The binder covers a largely hydrophobic patch on an XRE family transcriptional regulator from Actinomycetes. Helices supply part of this surface, and loops carrying aromatic, proline and acidic residues supply the rest. The binder is a 94-residue minibinder that meets it mainly through its second and third helices.

Target sequence: MPENPSPVKAARSRAGLRQADLAAAVGVSRQTVVSLERGDYAPSVYLAIRIARALSSSVEELFPLPEEH

Starting binder: SKKEEAEEAEAEAAFAELEKIEKKIAKGTATLAELKEKFAVANKYQMKFSKGKTARSKYNGLRFLRKGVRLYRAIEKLKAKLSGGGKGGKKKNQ

Modelled complex:
């Protein structure tokens, strides 16, 4: 089933970066970016801030909490 | 499992303390030392849960991340107030 892209993947795509480009910009492996783009766990606080800066976004937009009923 | 329940209870207690520090931030009564201490706590638990595979661990990782970011911002803001903006803050960085 197609899924909505994660906020990280969406922001990366809008910035025109490949996964490897983002990984290099924030100092992690490409596999770490793949894992982050699954959108279901958080990086370290420092890494989250670096990602938000690299993508001209915010941590709250990139790593939202799941909604509650 | 008793070990998992104890770990979760520890995490909930830590999260409650982070909620308390946010109230002190809003009142302007948090010190830099308190903010740094709670930032370390938030980062510790975020890192602990960031590698978990359960929905619970993923949720915990996200909530500690967001608390850590708020603390990081509060620390940066307070540091800027104490050191920037003029001559009065220059001697505070020891």
């Amino acid at each position: 089933m197609p899924e909505n892209p994660s906020p990280v993947k969406a922001a990366r795509s809008r910035a025109g970066l490949r996964q490897a480009d983002l990984a290099a910009a924030v100092g992690v492996s490409r596999q770490t970016v793949v894992s982050l783009e699954r959108g279901d766990y958080a990086p370290s606080v420092y890494l989250a801030i670096r990602i938000a800066r690299a993508l001209s976004s915010s941590v709250e937009e990139l790593f939202p909490l799941p909604e509650e009923h | 499992s008793k070990k998992e329940e104890a770990e979760e209870a520890e995490a909930e207690a830590a999260f409650a303390e982070l909620e308390k520090i946010e109230k002190k931030i809003a009142k302007g009564t948090a010190t830099l030392a308190e903010l740094k201490e709670k930032f370390a706590v938030a980062n510790k638990y975020q890192m602990k849960f960031s590698k978990g595979k359960t929905a619970r661990s993923k949720y915990n990782g996200l909530r500690f991340l967001r608390k850590g970011v708020r603390l990081y911002r509060a620390i940066e803001k307070l540091k800027a107030k104490l050191s920037g903006g003029g001559k009065g803050g220059k001697k505070k960085n020891q």

On the target, V45, Y46, A48, I49, V59 and E60 lie in helices, while the stretches from G39 to S44 and from F63 to E68 are loops. Nothing here is measured: every structure is a model, and every effect on binding is a computed judgment of the modelled interface. Each candidate is compared with the reference, the best design so far, which at first is the starting binder. All mutations are in the binder.

Binder Q46, in helix 2, hydrogen bonds to the backbone of target A42 and P43 and rests against S44. What does Q46M do?

Prediction: The modelled interaction gets weaker, and the glutamine stays. Methionine lies against target P43 and S44, but the hydrogen bonds are gone. New contacts elsewhere, from binder N43 to target V45, binder Y59 to target E68 and binder L62 to target P66, do not make up for the change. The exposed backbone of this loop probably needs a polar partner, which an amide provides and methionine cannot.

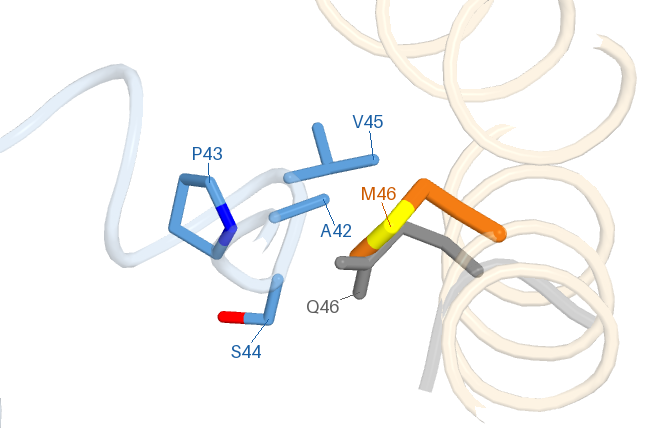
Q46M beside target A42, P43, S44 and V45, with the old side chain in gray, the new one in orange and the target's residues in blue. The close-ups each come from a single predicted structure, whose polar contacts are dashed; only those that persist from model to model count as bonds in the text.

Binder G68, in helix 3, only grazes target V45. How does a candidate with G68E compare?

Prediction: The modelled interface is about as good as before, so the reference is unchanged. The glutamate settles against target V45, while binder Q46 loses its hydrogen bond to target A42 and its contact with S44. The gain and the losses may roughly cancel.

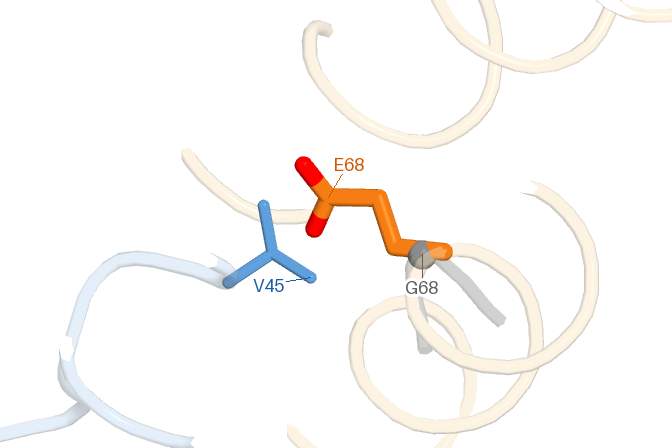
G68E next to target V45.

Binder N43, in helix 2, brushes target S44 and V45. What follows from N43D, which turns its amide into an acid?

Prediction: Predicted affinity hardly moves, and the mutation is not adopted. Aspartate retains only a faint contact with target V45. Both side chains seem too short to engage this surface much, which would explain why the charge matters little.

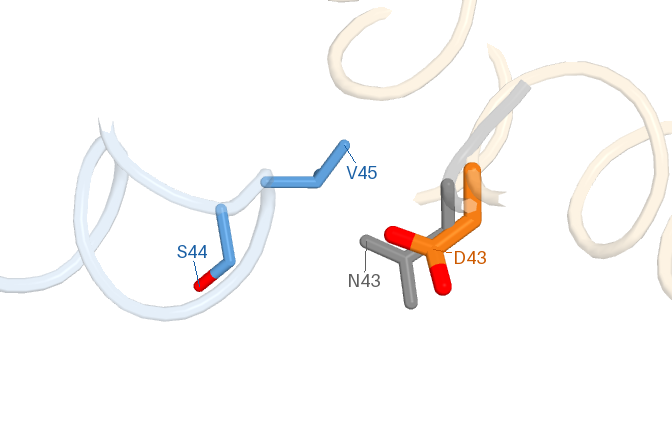
N43D with target S44 and V45.

Binder R66, in helix 3, lies against target E60 and L65. What is the effect of R66M?

Prediction: The modelled interaction holds about level, and the reference stands. Methionine keeps the contact with target E60 and gives up the one with L65. Although an acid is close by, the arginine's positive charge appears dispensable.

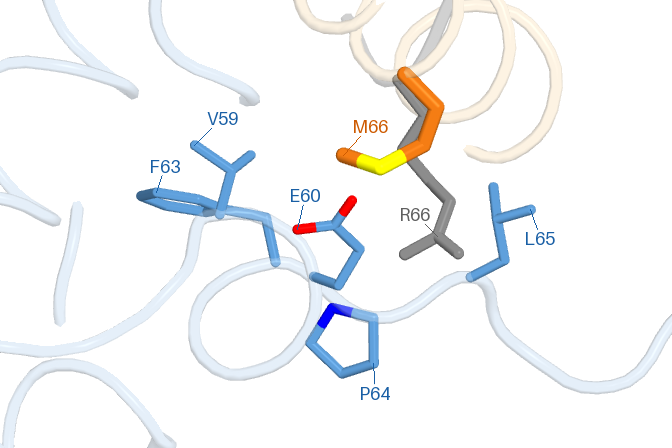
R66M among target V59, E60, F63, P64 and L65.

Binder N43 is still in place, at the fringe of target S44 and V45. What happens with N43Q, the same amide on a longer stem?

Prediction: The modelled interface improves, and this candidate becomes the reference. Glutamine makes a fuller contact with target V45. Its extra methylene probably provides the reach that asparagine and aspartate lack, while the polar tip can remain in water.

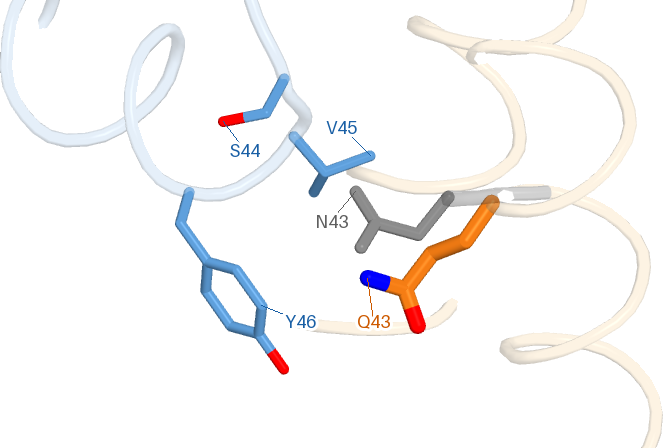
N43Q near target S44, V45 and Y46.

Binder G68 has no side chain and sits just within reach of target V45. How does G68R fare?

Prediction: Predicted affinity is far lower, and glycine is retained. The model finds no reliable placement for the complex, so there are no new contacts to interpret. Since glutamate was tolerated here in the starting binder, the position does not seem to demand glycine. Arginine's greater length or its positive charge could be responsible.

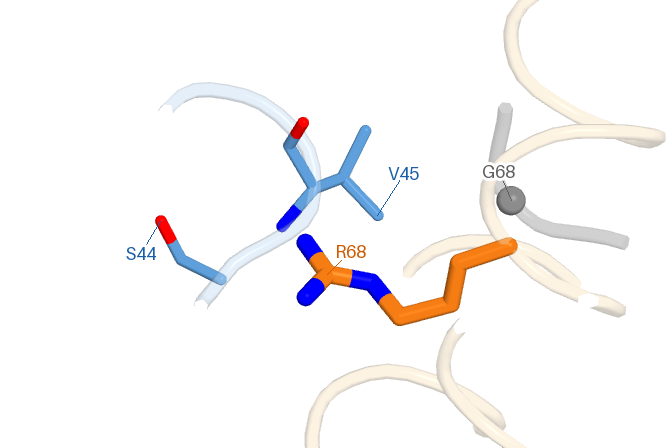
G68R alongside target S44 and V45.

Binder Y72, in helix 3, leans on target Y46 and I49. What comes of Y72M?

Prediction: The modelled interface deteriorates, so the tyrosine remains. Methionine reaches the same target residues, and the identity of the partners therefore does not explain the result. A broad, rigid ring may cover Y46 and I49 better than a thin, flexible chain does.

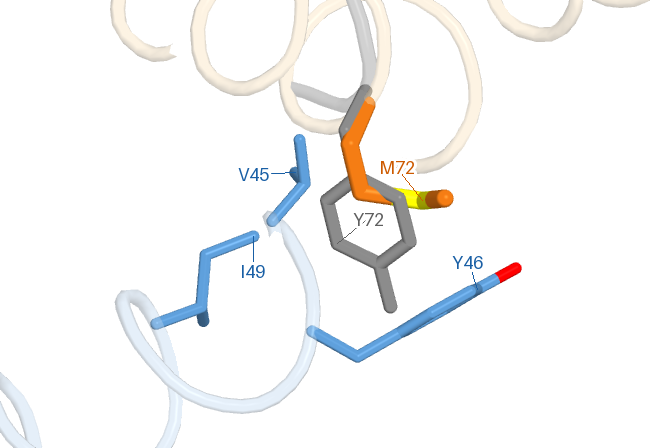
Y72M facing target V45, Y46 and I49.

Binder Q43 rests on target V45 in the reference. What does the large indole ring of Q43W do there?

Prediction: This candidate's modelled interaction is weaker, and it is set aside. Tryptophan spreads over target S44, V45 and Y46, so touching more of the target is no guarantee of a better design. A rigid, bulky ring may fit this edge of the site awkwardly, where a flexible polar chain can adjust.

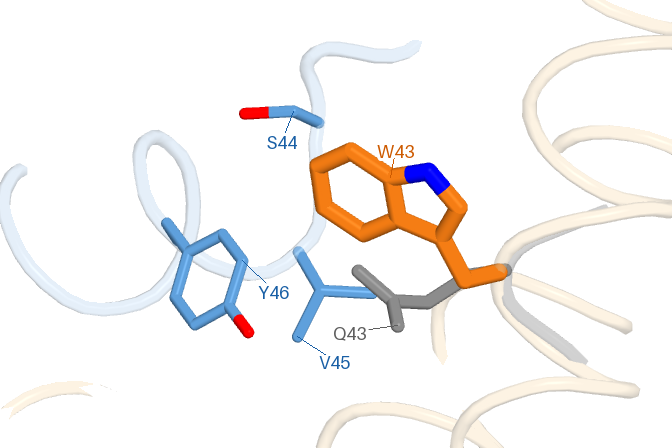
Q43W with target S44, V45 and Y46.

Binder R73, in helix 3, forms a salt bridge with target E60. How does R73Q affect the interface?

Prediction: There is little change in predicted affinity, and the reference keeps its arginine. Glutamine makes no lasting contact with the target, so the salt bridge disappears at no clear cost. An ion pair exposed to water often contributes little, because both charges are well solvated when apart, and that may be the case here.

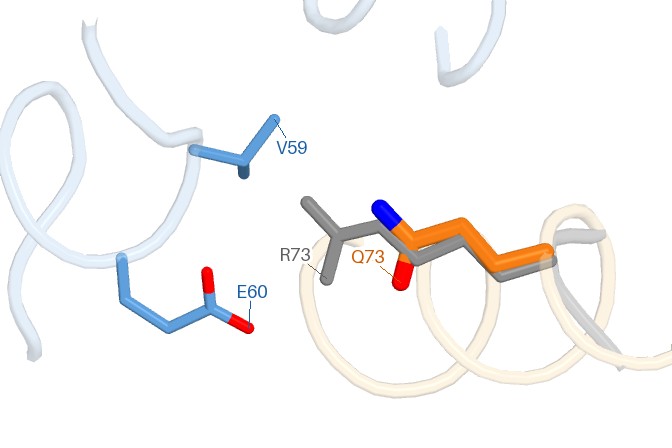
R73Q opposite target V59 and E60.

Binder R66 still contacts target E60 and L65. What is the result of R66L?

Prediction: The modelled interaction gets stronger, and R66L joins N43Q in the reference. Leucine keeps both of the arginine's partners and also reaches target V59. Methionine brought no gain at this position in the starting binder, so hydrophobicity alone is unlikely to be the reason. The compact, branched shape of leucine probably suits the space between target V59 and L65.

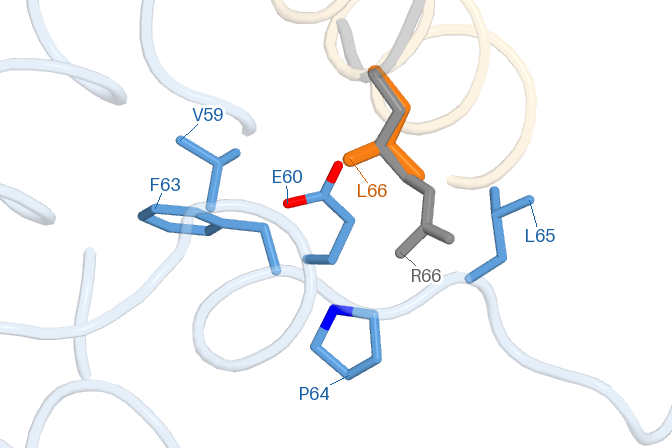
R66L surrounded by target V59, E60, F63, P64 and L65.

Binder F39, in helix 2, sits against target V45 and Y46. How does the candidate carrying F39W perform?

Prediction: Predicted affinity is lower, and phenylalanine keeps its place. Tryptophan holds on to target Y46 but loses V45. The larger ring apparently cannot take up the position that lets phenylalanine meet both.

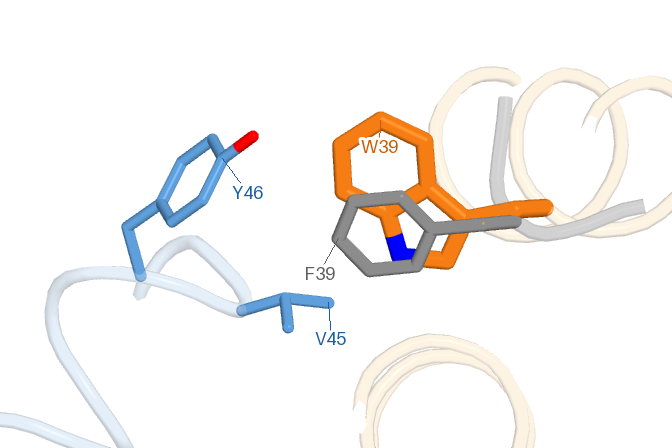
F39W beside target V45 and Y46.

Binder L65, in helix 3, nestles among target P43, V45, A48 and F63. What happens on making L65F?

Prediction: The modelled interface deteriorates sharply, and the mutation is rejected. Phenylalanine contacts target V45, A48, V59 and F63 but not P43. Binder L62 picks up target L65, whereas binder Q46 loses its hydrogen bond to target A42 and binder L66 comes away from target V59 and E60. Losses on both helices suggest that the ring is too big for this central pocket and shifts the binder out of its seat.

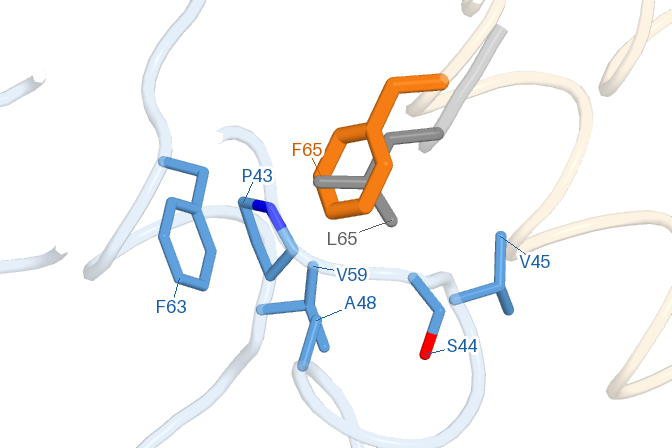
L65F amid target P43, S44, V45, A48, V59 and F63.

In the current reference, binder Q43 only skims target V45 and Y46. What does Q43I bring?

Prediction: Predicted affinity is much lower, so glutamine stays. Isoleucine skims the same residues, and the contacts do not account for so large a drop. It is nonpolar and branched close to the backbone, so it may be poorly suited to a partly exposed helical position. Like the tryptophan result, this argues against simply making the position more hydrophobic.

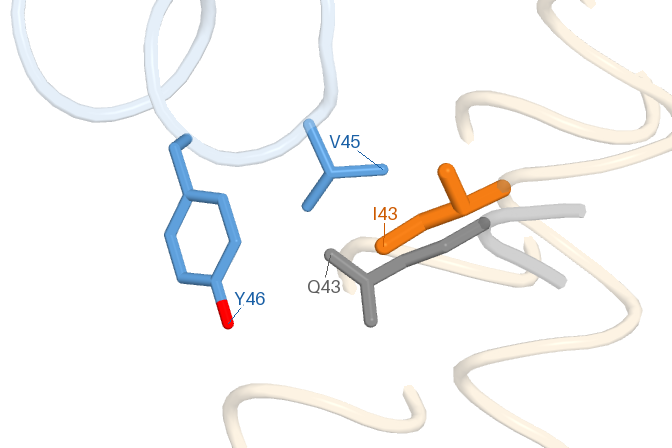
Q43I near target V45 and Y46.

Binder K58, in helix 3, pairs with target D40 in the starting model, though in this comparison it only brushes target G39. What is the outcome of K58R?

Prediction: The modelled interaction is essentially unchanged, and lysine is kept. Arginine makes light contact with target G39 and D40. Both side chains are long and positive, and they seem interchangeable beside this acidic loop.

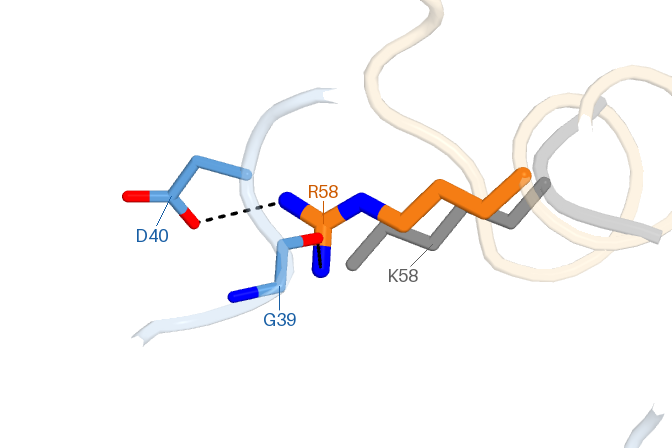
K58R next to target G39 and D40.

Binder L62, in helix 3, contacts target F63. What difference does its isomer make, in L62I?

Prediction: Predicted affinity is higher, and the reference now carries N43Q/L62I/R66L. Isoleucine keeps target F63 and adds L65 and P66, although binder L66 loses touch with target V59. Moving the branch nearer the backbone changes shape without changing size, and this likely gives a closer match to the hydrophobic face of the target loop.

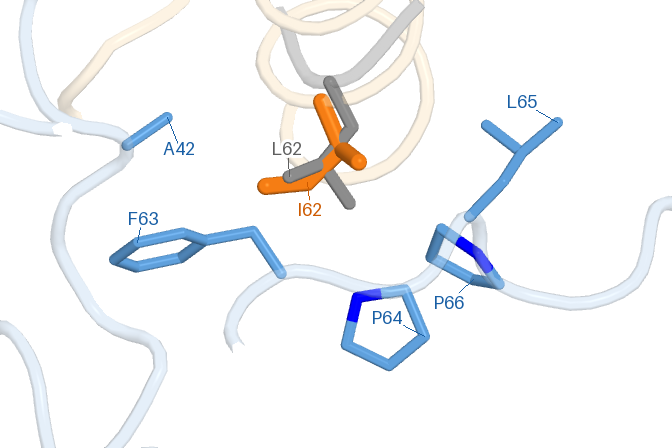
L62I with target A42, F63, P64, L65 and P66.

In this reference, binder K58 makes a salt bridge with target D40. How does K58S compare?

Prediction: The modelled interaction gets weaker, and the lysine stays. Serine, short and neutral, has no persistent contact with the target. Together with the tolerance for arginine, this suggests that a long, positive side chain near target D40 is useful. The salt bridge from binder R73 to target E60 could be removed with little effect, so ion pairs need to be judged individually.

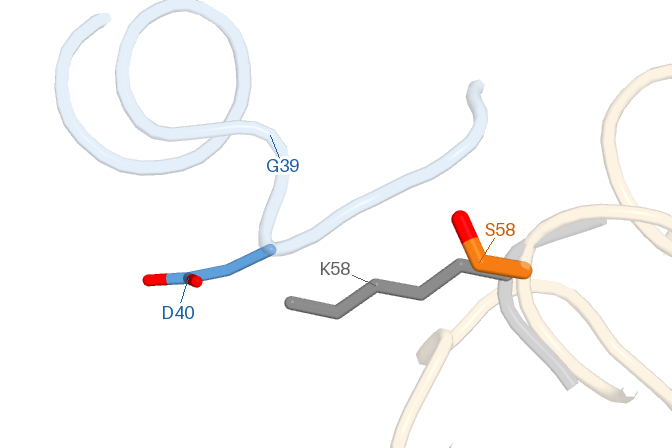
K58S opposite target G39 and D40.

Binder Q43 now makes just a glancing contact with target Y46. What does Q43R change?

Prediction: Predicted affinity stays about the same, and the reference is retained. Arginine lies more fully against target Y46, with no clear benefit. Across the variants at this position, the best reading is that a long, flexible, polar side chain suits it. Glutamine and arginine fit that description, unlike short asparagine and aspartate or hydrophobic tryptophan and isoleucine.

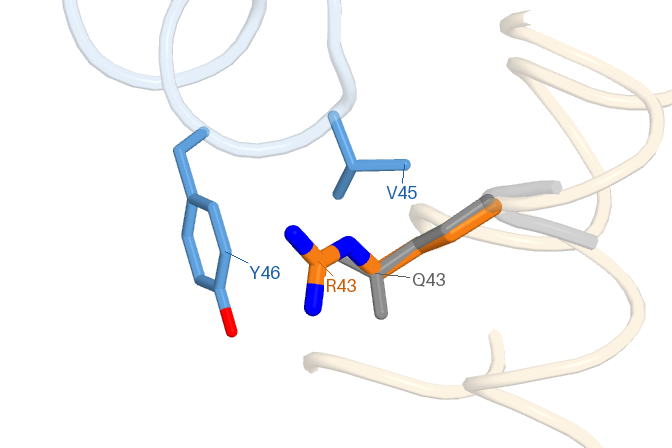
Q43R alongside target V45 and Y46.

Binder Y59, in helix 3, lies across target L65, P66 and E68. What follows from Y59F, which removes its hydroxyl?

Prediction: The modelled interface neither improves nor deteriorates appreciably, so tyrosine remains. Phenylalanine keeps all of the same partners. The ring probably does the work here, with little help from the hydroxyl.

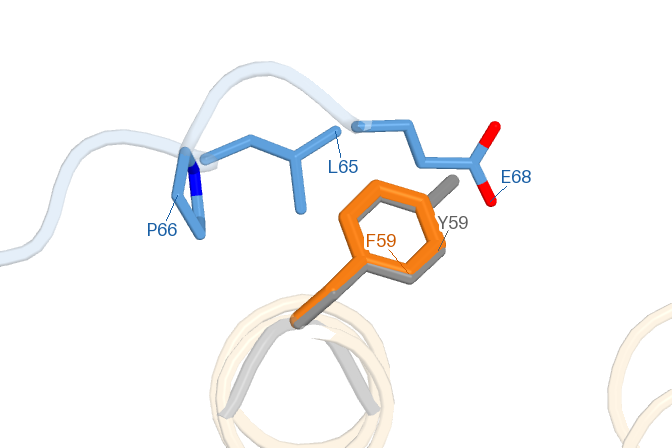
Y59F against target L65, P66 and E68.

The best design overall carries N43Q/L62I/R66L. Its predicted affinity is far higher than that of the starting binder, and its interface is modelled with confidence.

Final binder: SKKEEAEEAEAEAAFAELEKIEKKIAKGTATLAELKEKFAVAQKYQMKFSKGKTARSKYNGIRFLLKGVRLYRAIEKLKAKLSGGGKGGKKKNQ

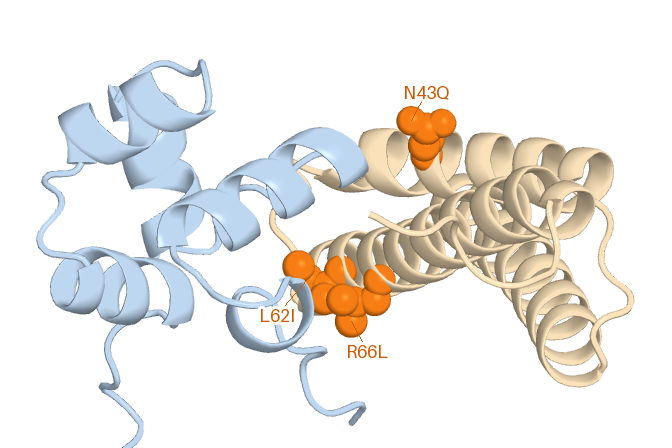
The whole final complex, with the target in pale blue, the binder in pale orange and the side chains that differ from the start as orange spheres.

For this target, the predictions favor a hydrophobic center of closely fitted aliphatic side chains on binder helix 3. They call for leucine at binder position 65, in the pocket of target P43, V45, A48 and F63, isoleucine at 62 against target F63, L65 and P66, and leucine at 66 beside target E60 and L65. Binder V69, which is never varied, adjoins them on target V59. Aromatic rings are favored around this center: phenylalanine at binder 39 on target V45 and Y46, tyrosine at 72 on target Y46 and I49, and either one at 59 over target L65, P66 and E68.

On the polar side, the predictions favor glutamine at binder 46 to hydrogen bond with the backbone of target A42 and P43, lysine or arginine at 58 near target D40, and a long, flexible, polar residue at 43. The final model also has a backbone hydrogen bond from binder S50 to target A42 and a contact from binder K51 to target Y41, neither tested by mutation. The salt bridge from binder 73 to target E60 appears optional.

The changes most strongly disfavored in the predictions are phenylalanine at binder 65, arginine at 68 and isoleucine at 43. Tryptophan at 39 or 43, methionine at 46 or 72 and serine at 58 are also best avoided. Throughout, the modelled interface rewards a side chain whose shape and polarity match its spot more than one that is merely larger or more hydrophobic.